Client: The target is a DUF4625 domain-containing protein from Bacteroidia.

Target sequence: MKILKYALIVLFAVGMMSCGSSGGDDTDKEAPGVTIDTPTAKQVFVAEAIVNVSFTATDNVALESYVLSVKLTKSASVASVKVAPDVFVFDKSGSLSGKTQDVAFDMTLPGNPEKGEYTIEIKVTDASTEENVKLATRIFVVE

Starting minibinder: GEPPPSPADDENEQFFRDMIEDFRRRNADSEDNPYVRAQLRRLEENFREFQRRRAERRARRRAQ

A model of the two together, with the target as the first chain:
């Protein structure tokens, strides 16, 4: 058996134990990057519209995962409406890999969505032991 | 043993639980509405998928 093989295994195990008990590594690690491509800022949609959501995630080491949510953050509805609007929310999560990945999907607005500003929130986590996180947001408008 | 907890995954799990609970609360009087039922099913399915992927990440960390 090669001595280098045993030494490498021991160093790896010790490093993992130290990481769990003594705090992080002293080397700075970069958070991942997230660019939301669509919808564009304050893009306007109407009932039943298809909203294409797309973003690009990047990391200098490796990506791991994302979570995404969409919810109303500023209502434009009037108090005297006779029929309550549909409450629209959306969520999605997934695995990411490599140093760059594009994600795209569609959302369909309901027939009577509550009008106002909606915020898409995307949180990307890298594969580092620090679990570096980047938060990105985009507003779209339902009229 | 077990890999250490992931604060990011814990926060995200709680966020999704809170979103489902809030949706149920806001639509408590609309349980027969097909849109409400479809939305709730989708939110619950997405939460189970998040939990599955979380479990897979923990399993990979154990194998390392």
């Amino acid at each position: 058996m090669k001595i280098l093989k045993y030494a490498l295994i021991v160093l790896f195990a010790v490093g993992m134990m130290s990481c769990g008990s003594s705090g992080g590594d002293d080397t700075d690690k970069e958070a991942p990057g997230v660019t939301i491509d669509t919808p564009t800022a304050k893009q306007v949609f109407v009932a039943e519209a298809i909203v294409n959501v797309s973003f690009t995630a990047t990391d200098n080491v490796a990506l791991e995962s994302y979570v995404l949510s969409v919810k109303l953050t500023k209502s434009a509805s009037v108090a005297s409406v006779k029929v309550a609007p549909d409450v629209f929310v959306f969520d999605k999560s997934g695995s990411l890999s490599g140093k760059t990945q594009d994600v795209a999907f569609d959302m369909t607005l309901p027939g009577n969505p509550e009008k106002g500003e909606y915020t898409i929130e995307i949180k990307v986590t890298d594969a580092s032991t620090e679990e570096n996180v980047k938060l990105a947001t985009r507003i779209f408008v339902v009229e | 043993g077990e890999p250490p907890p992931s604060p990011a995954d814990d926060e995200n799990e709680q966020f999704f639980r809170d979103m489902i609970e809030d949706f149920r609360r806001r639509n408590a009087d609309s349980e027969d509405n097909p849109y409400v039922r479809a939305q709730l099913r989708r939110l619950e399915e997405n939460f189970r998928e998040f939990q599955r992927r979380r479990a897979e990440r923990r399993a990979r960390r154990r194998a390392q």

Consultant: Every structure and binding outcome here comes from prediction rather than measurement.

Client: How would Ser30Arg + Arg53Leu change the binder's engagement with the target?

Consultant: It strengthens predicted engagement, and this variant becomes the baseline. In the binder's loop, Ser30 has no lasting contact, whereas the longer Arg30 hydrogen-bonds to the backbone of target Pro85. In helix 2, Leu53 rests against target Gly94 as arginine does, and nearby binder Phe50 gains contact with target Ser93. Either mutation could account for the gain.

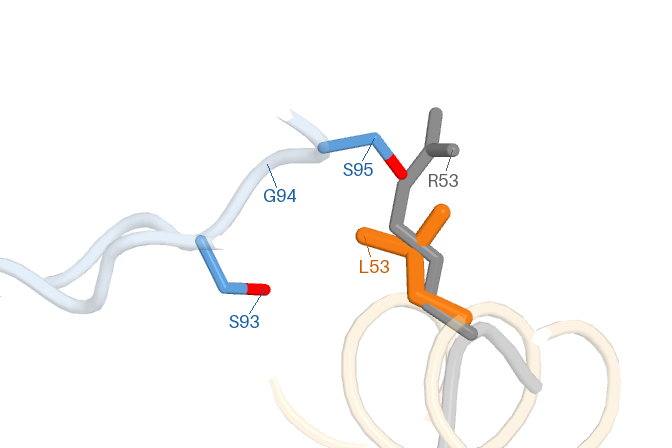
Arg53Leu beside target Ser93, Gly94 and Ser95, with the old side chain gray, the new one orange and target residues blue. The close-ups each come from a single predicted structure, whose polar contacts are dashed; the text goes by what most predictions agree on, which may be fewer bonds.

Client: True or false: Phe23Leu + Glu49Asp would outperform the baseline.

Consultant: False, it is predicted to underperform badly, with no reliable bound arrangement. Binder Phe23, in helix 1, covers target Val87 and Val89, while Glu49 only grazes target Ser93. The smaller leucine may leave those valines poorly covered, though the mutations aren't tested separately.

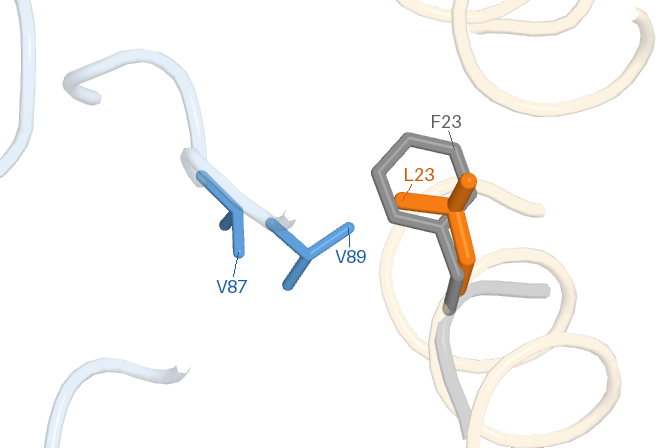
Phe23Leu with target Val87 and Val89.

Client: If you tried Ala8Tyr + Asn12Glu + Phe16Lys + Leu53Thr, what would you anticipate?

Consultant: A steep predicted decline, with no dependable placement. Binder Asn12 and Phe16 both lie against target Val67, so putting charges beside that hydrophobic residue is probably costly. The variant also adds bulk against target Glu131 and shortens the side chain facing target Gly94.

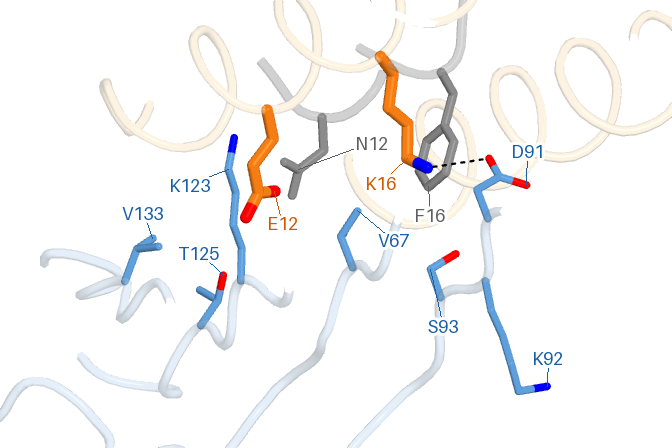
Phe16Lys and Asn12Glu near target Val67, Asp91 and Lys123.

Client: If the binder carried Phe16Met + Phe23Met, would binding get stronger?

Consultant: No, it is predicted to weaken. Binder Met16 loses target Val67 and only brushes Asp91, while Met23 loses target Val87 and scarcely reaches Val89. Binder Arg30 and Tyr35 also lose their hydrogen bonds to the target's backbone. Flexible methionines seem unable to replace the broad surface of the two rings.

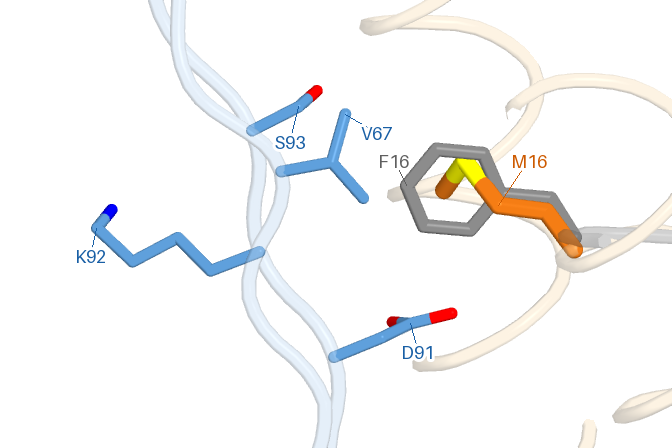
Phe16Met near target Val67 and Asp91.

Client: Would Ser6Ala + Pro7Ala + Asp22Gly + Arg61Glu be preferred over the baseline?

Consultant: No, the baseline is predicted to bind far better, and the variant finds no convincing position. Binder Arg61 forms salt bridges with target Glu64 and Glu131, which a glutamate would likely repel. Ala6 cannot make serine's side-chain hydrogen bond to target Glu131, and Gly22 may loosen helix 1.

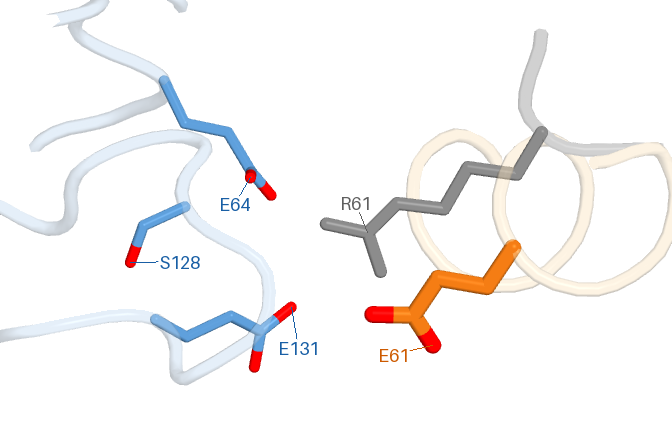
Arg61Glu with target Glu64, Ser128 and Glu131.

Client: How would Ala8Val + Phe15Asp + Phe23Tyr + Arg42Leu change engagement?

Consultant: It strengthens predicted engagement, making this the new baseline. Binder Val8 gives up alanine's backbone hydrogen bond to target Glu131 but packs against both Glu131 and Val133. Asp15 trades the ring's contact with target Ser69 for a salt bridge to Lys123. Tyr23 keeps a ring on target Val89 and hydrogen-bonds to the Val87 backbone, presumably through its hydroxyl. Leu42 stays against target Phe90, a natural hydrophobic partner, without arginine's bond to the Val89 backbone.

There are other costs: binder Asp9 now sits near the like-charged target Glu131, Tyr35 loses its bond to target Val87, and Met19 leaves target Ser69 and Asp91. The credit goes to the four mutations together.

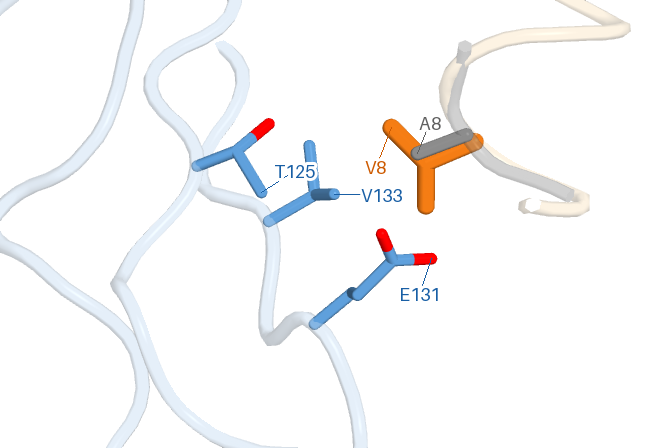
Ala8Val with target Thr125, Glu131 and Val133.

Client: True or false: Gln39His + Leu53Pro would outperform the baseline.

Consultant: False, it is expected to do far worse, with no trustworthy complex. Binder Gln39 hydrogen-bonds to the backbone of target Val89, which histidine may not reach. Proline probably disrupts helix 2 just where Leu53 meets target Ser93 and Gly94.

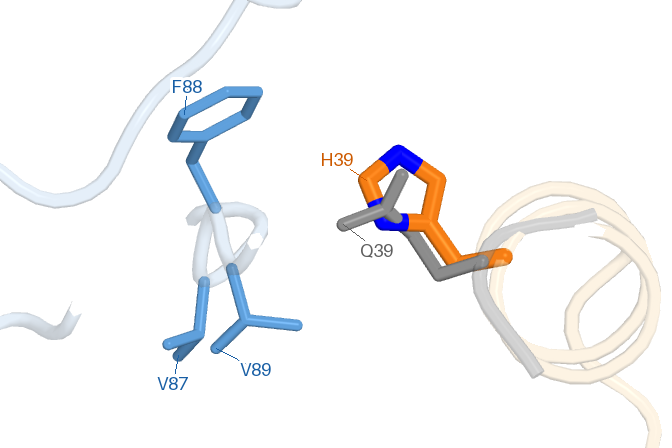
Gln39His near target Val87, Phe88 and Val89, overlaid on the baseline's pose.

Client: What would you anticipate from Phe16Pro + Arg30Leu?

Consultant: A large predicted decline, with the binder's position unresolved. Proline removes the ring covering target Val67 and may kink helix 1. Binder Leu30 can supply neither arginine's hydrogen bond to target Pro85 nor the salt bridge it makes with Asp86 in this baseline.

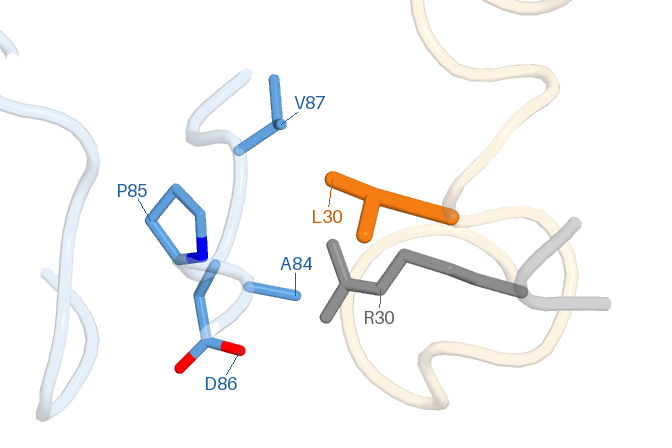
Arg30Leu beside target Ala84, Pro85, Asp86 and Val87.

Client: With Tyr23Phe + Arg30Ser + Leu42Ser + Leu53Arg, would binding get stronger?

Consultant: No, it is predicted to weaken sharply, and no clear binding mode emerges. Three mutations restore starting residues, giving up the side chains that bond to target Pro85, Asp86 and Val87. Binder Ser42 is new, and its small polar side chain probably covers target Phe90 poorly.

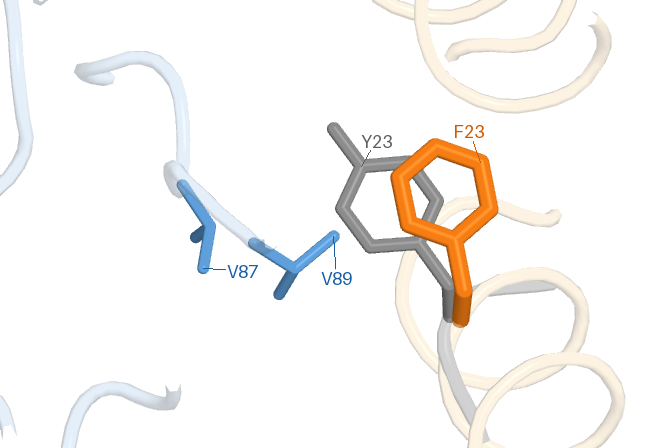
Tyr23Phe with target Val87 and Val89, overlaid on the baseline's pose.

Client: Would Phe50Leu + Arg57Tyr be preferred over the baseline?

Consultant: No, the predictions strongly favor the baseline and cannot place the variant reliably. Binder Phe50 spans target Val67 and Ser93, which may be too much for leucine. Binder Arg57 lies along target Glu64 and Ser65 and pairs with the glutamate's charge, something neutral tyrosine cannot do.

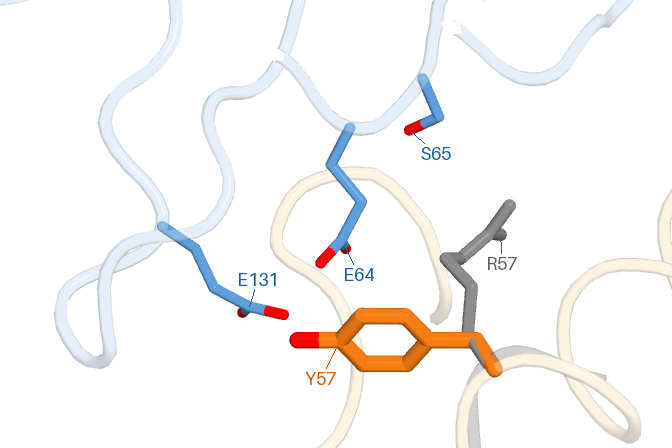
Arg57Tyr near target Glu64, Ser65 and Glu131, overlaid on the baseline's pose.

Client: How would Phe16Leu + Tyr35Ile + Gln39Asp + Leu43Val change engagement?

Consultant: It greatly weakens predicted engagement, leaving no credible pose. All four binder side chains shrink: Phe16 over target Val67, Tyr35 against target Asp86 and Pro110, and Gln39 and Leu43 at target Val89. Lost reach is a plausible cause, and aspartate also lacks glutamine's ability to donate a hydrogen bond.

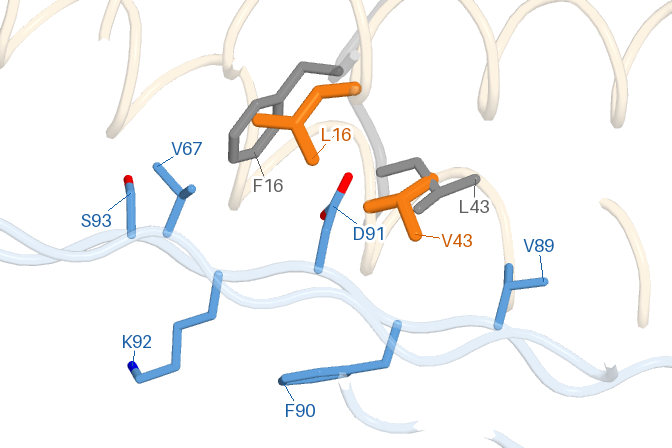
Phe16Leu and Leu43Val near target Val67, Val89 and Asp91, overlaid on the baseline's pose.

Client: True or false: Phe50Tyr + Leu53Val would outperform the baseline.

Consultant: False, it is predicted to fall far behind, without a well-defined complex. Binder Tyr50 adds a hydroxyl to the ring lying on target Val67 and Ser93, where it may not fit. Val53 is shorter than the leucine on target Ser93 and Gly94, and less suited to a helix. The baseline's contacts don't settle which matters more.

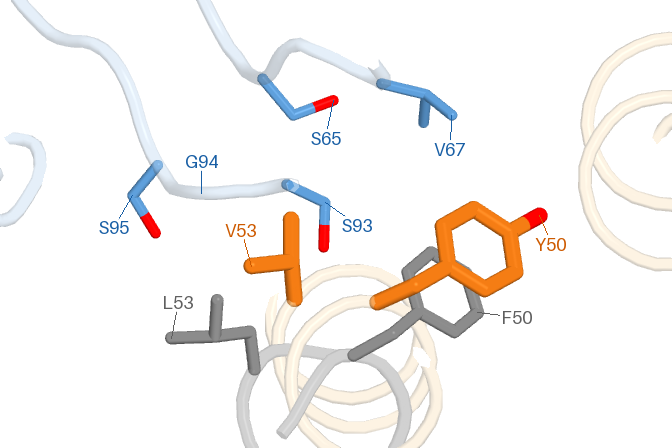
Phe50Tyr and Leu53Val near target Val67, Ser93 and Gly94.

Client: If you tried Val8Gly + Tyr23Phe + Leu42Glu + Leu53Arg, what would you anticipate?

Consultant: A major predicted decline, with no secure placement. Binder Gly8 has no side chain to offer target Glu131 and Val133, and Glu42 puts a negative charge by target Phe90. Phe23 and Arg53 both fit the starting complex, so the two new residues are likelier causes, though that remains an inference.

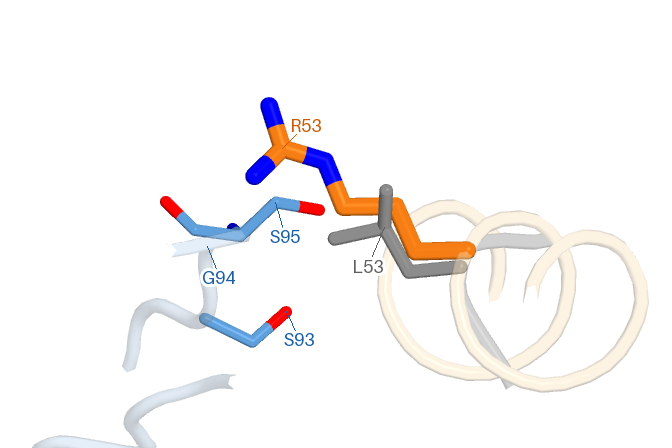
Leu53Arg beside target Ser93, Gly94 and Ser95, overlaid on the baseline's pose.

Client: If the binder carried Asn12Asp + Leu53Ile, would binding get stronger?

Consultant: No, it is predicted to weaken. Binder Ile53 keeps leucine's contacts, while Asp12 swaps a hydrogen bond to target Lys123 for a salt bridge and loses Val67. Binder Ser6 and Val8 also let go of the target's Glu131 and Val133 patch. Those losses apparently outweigh the salt bridge and new contacts, including binder Tyr35 with target Thr108.

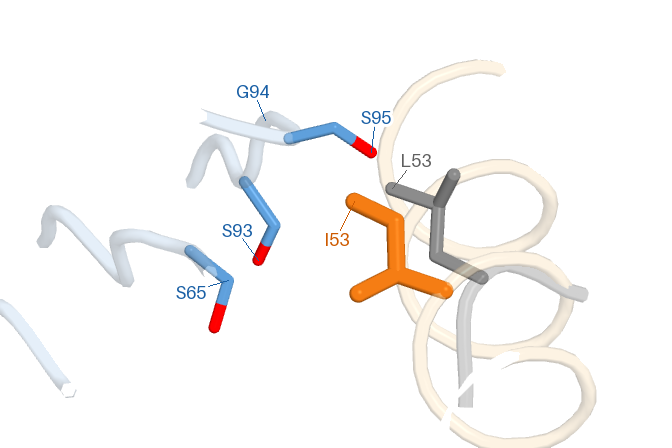
Leu53Ile with target Ser65, Ser93, Gly94 and Ser95.

Client: Would Glu11Ala + Leu43Met be preferred over the baseline?

Consultant: No, the two are predicted to bind about equally, so the baseline stays. Binder Glu11 only skims target Lys123 in the baseline, so alanine probably gives up little. Met43, hydrophobic like leucine, still sits on target Val89. Binder Met19 shifts from target Val89 to Ser69 and Asp91.

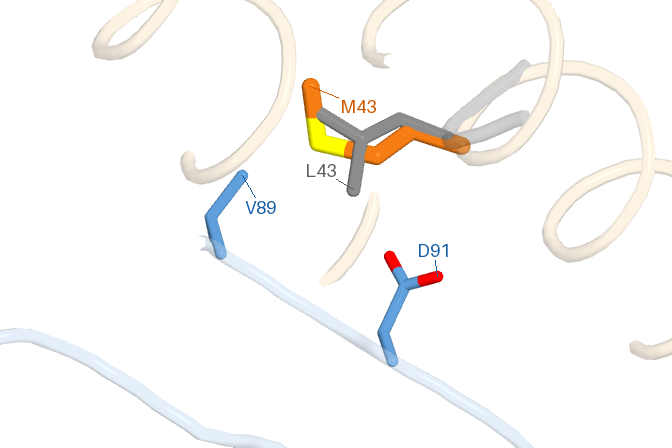
Leu43Met with target Val89 and Asp91.

Client: How would Pro7Phe + Leu43Phe + Leu53Phe + Arg61Val change engagement?

Consultant: It severely weakens predicted engagement, and the binder cannot be placed with confidence. Binder Pro7 hardly meets target Glu131, but rings replacing the leucines may crowd target Val89, Ser93 and Gly94. Val61 also removes a salt bridge to target Glu64.

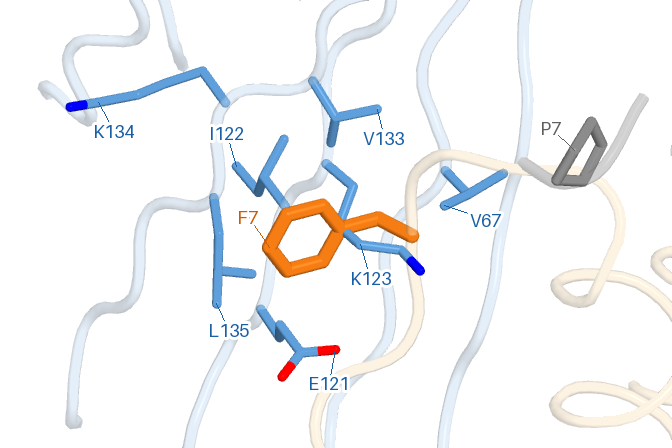
Pro7Phe near target Lys123, Val133 and Leu135, overlaid on the baseline's pose.

Client: Which design comes out best overall?

Consultant: The one carrying Ala8Val + Phe15Asp + Phe23Tyr + Ser30Arg + Arg42Leu + Arg53Leu. It is predicted to bind far better than the start, with a confidently modelled interface.

Final sequence: GEPPPSPVDDENEQDFRDMIEDYRRRNADREDNPYVRAQLRLLEENFREFQRLRAERRARRRAQ

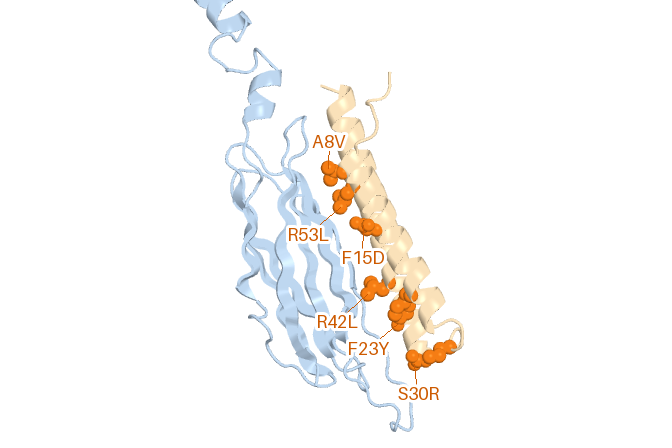
The final complex, with the target pale blue, the binder pale orange and side chains that differ from the start as orange spheres.

Client: What does this target want from a binder?

Consultant: The predictions favor two helices presenting a hydrophobic center to the target's strands. Binder Phe16 and Phe50 cover target Val67, while Tyr23 and either leucine or methionine at binder position 43 cover target Val89. Aliphatic side chains fill in around them: binder Val8 on target Val133, Leu42 on target Phe90 and Leu53 on target Ser93 and Gly94.

They also favor polar anchors. Binder Tyr23, Arg30, Gln39 and Asn46 hydrogen-bond to the target's backbone at Val87, Pro85, Val89 and Asp91, respectively. Binder Ser6 bonds to target Glu131, and Asn12 and Asp15 meet target Lys123. Binder Arg30 pairs with target Asp86, and Arg57 and Arg61 with target Glu64.

They disfavor shrinking the central rings, placing charges against target Val67, removing those arginines and putting proline inside the helices. Since every variant combines mutations, each preference for a single position remains an inference.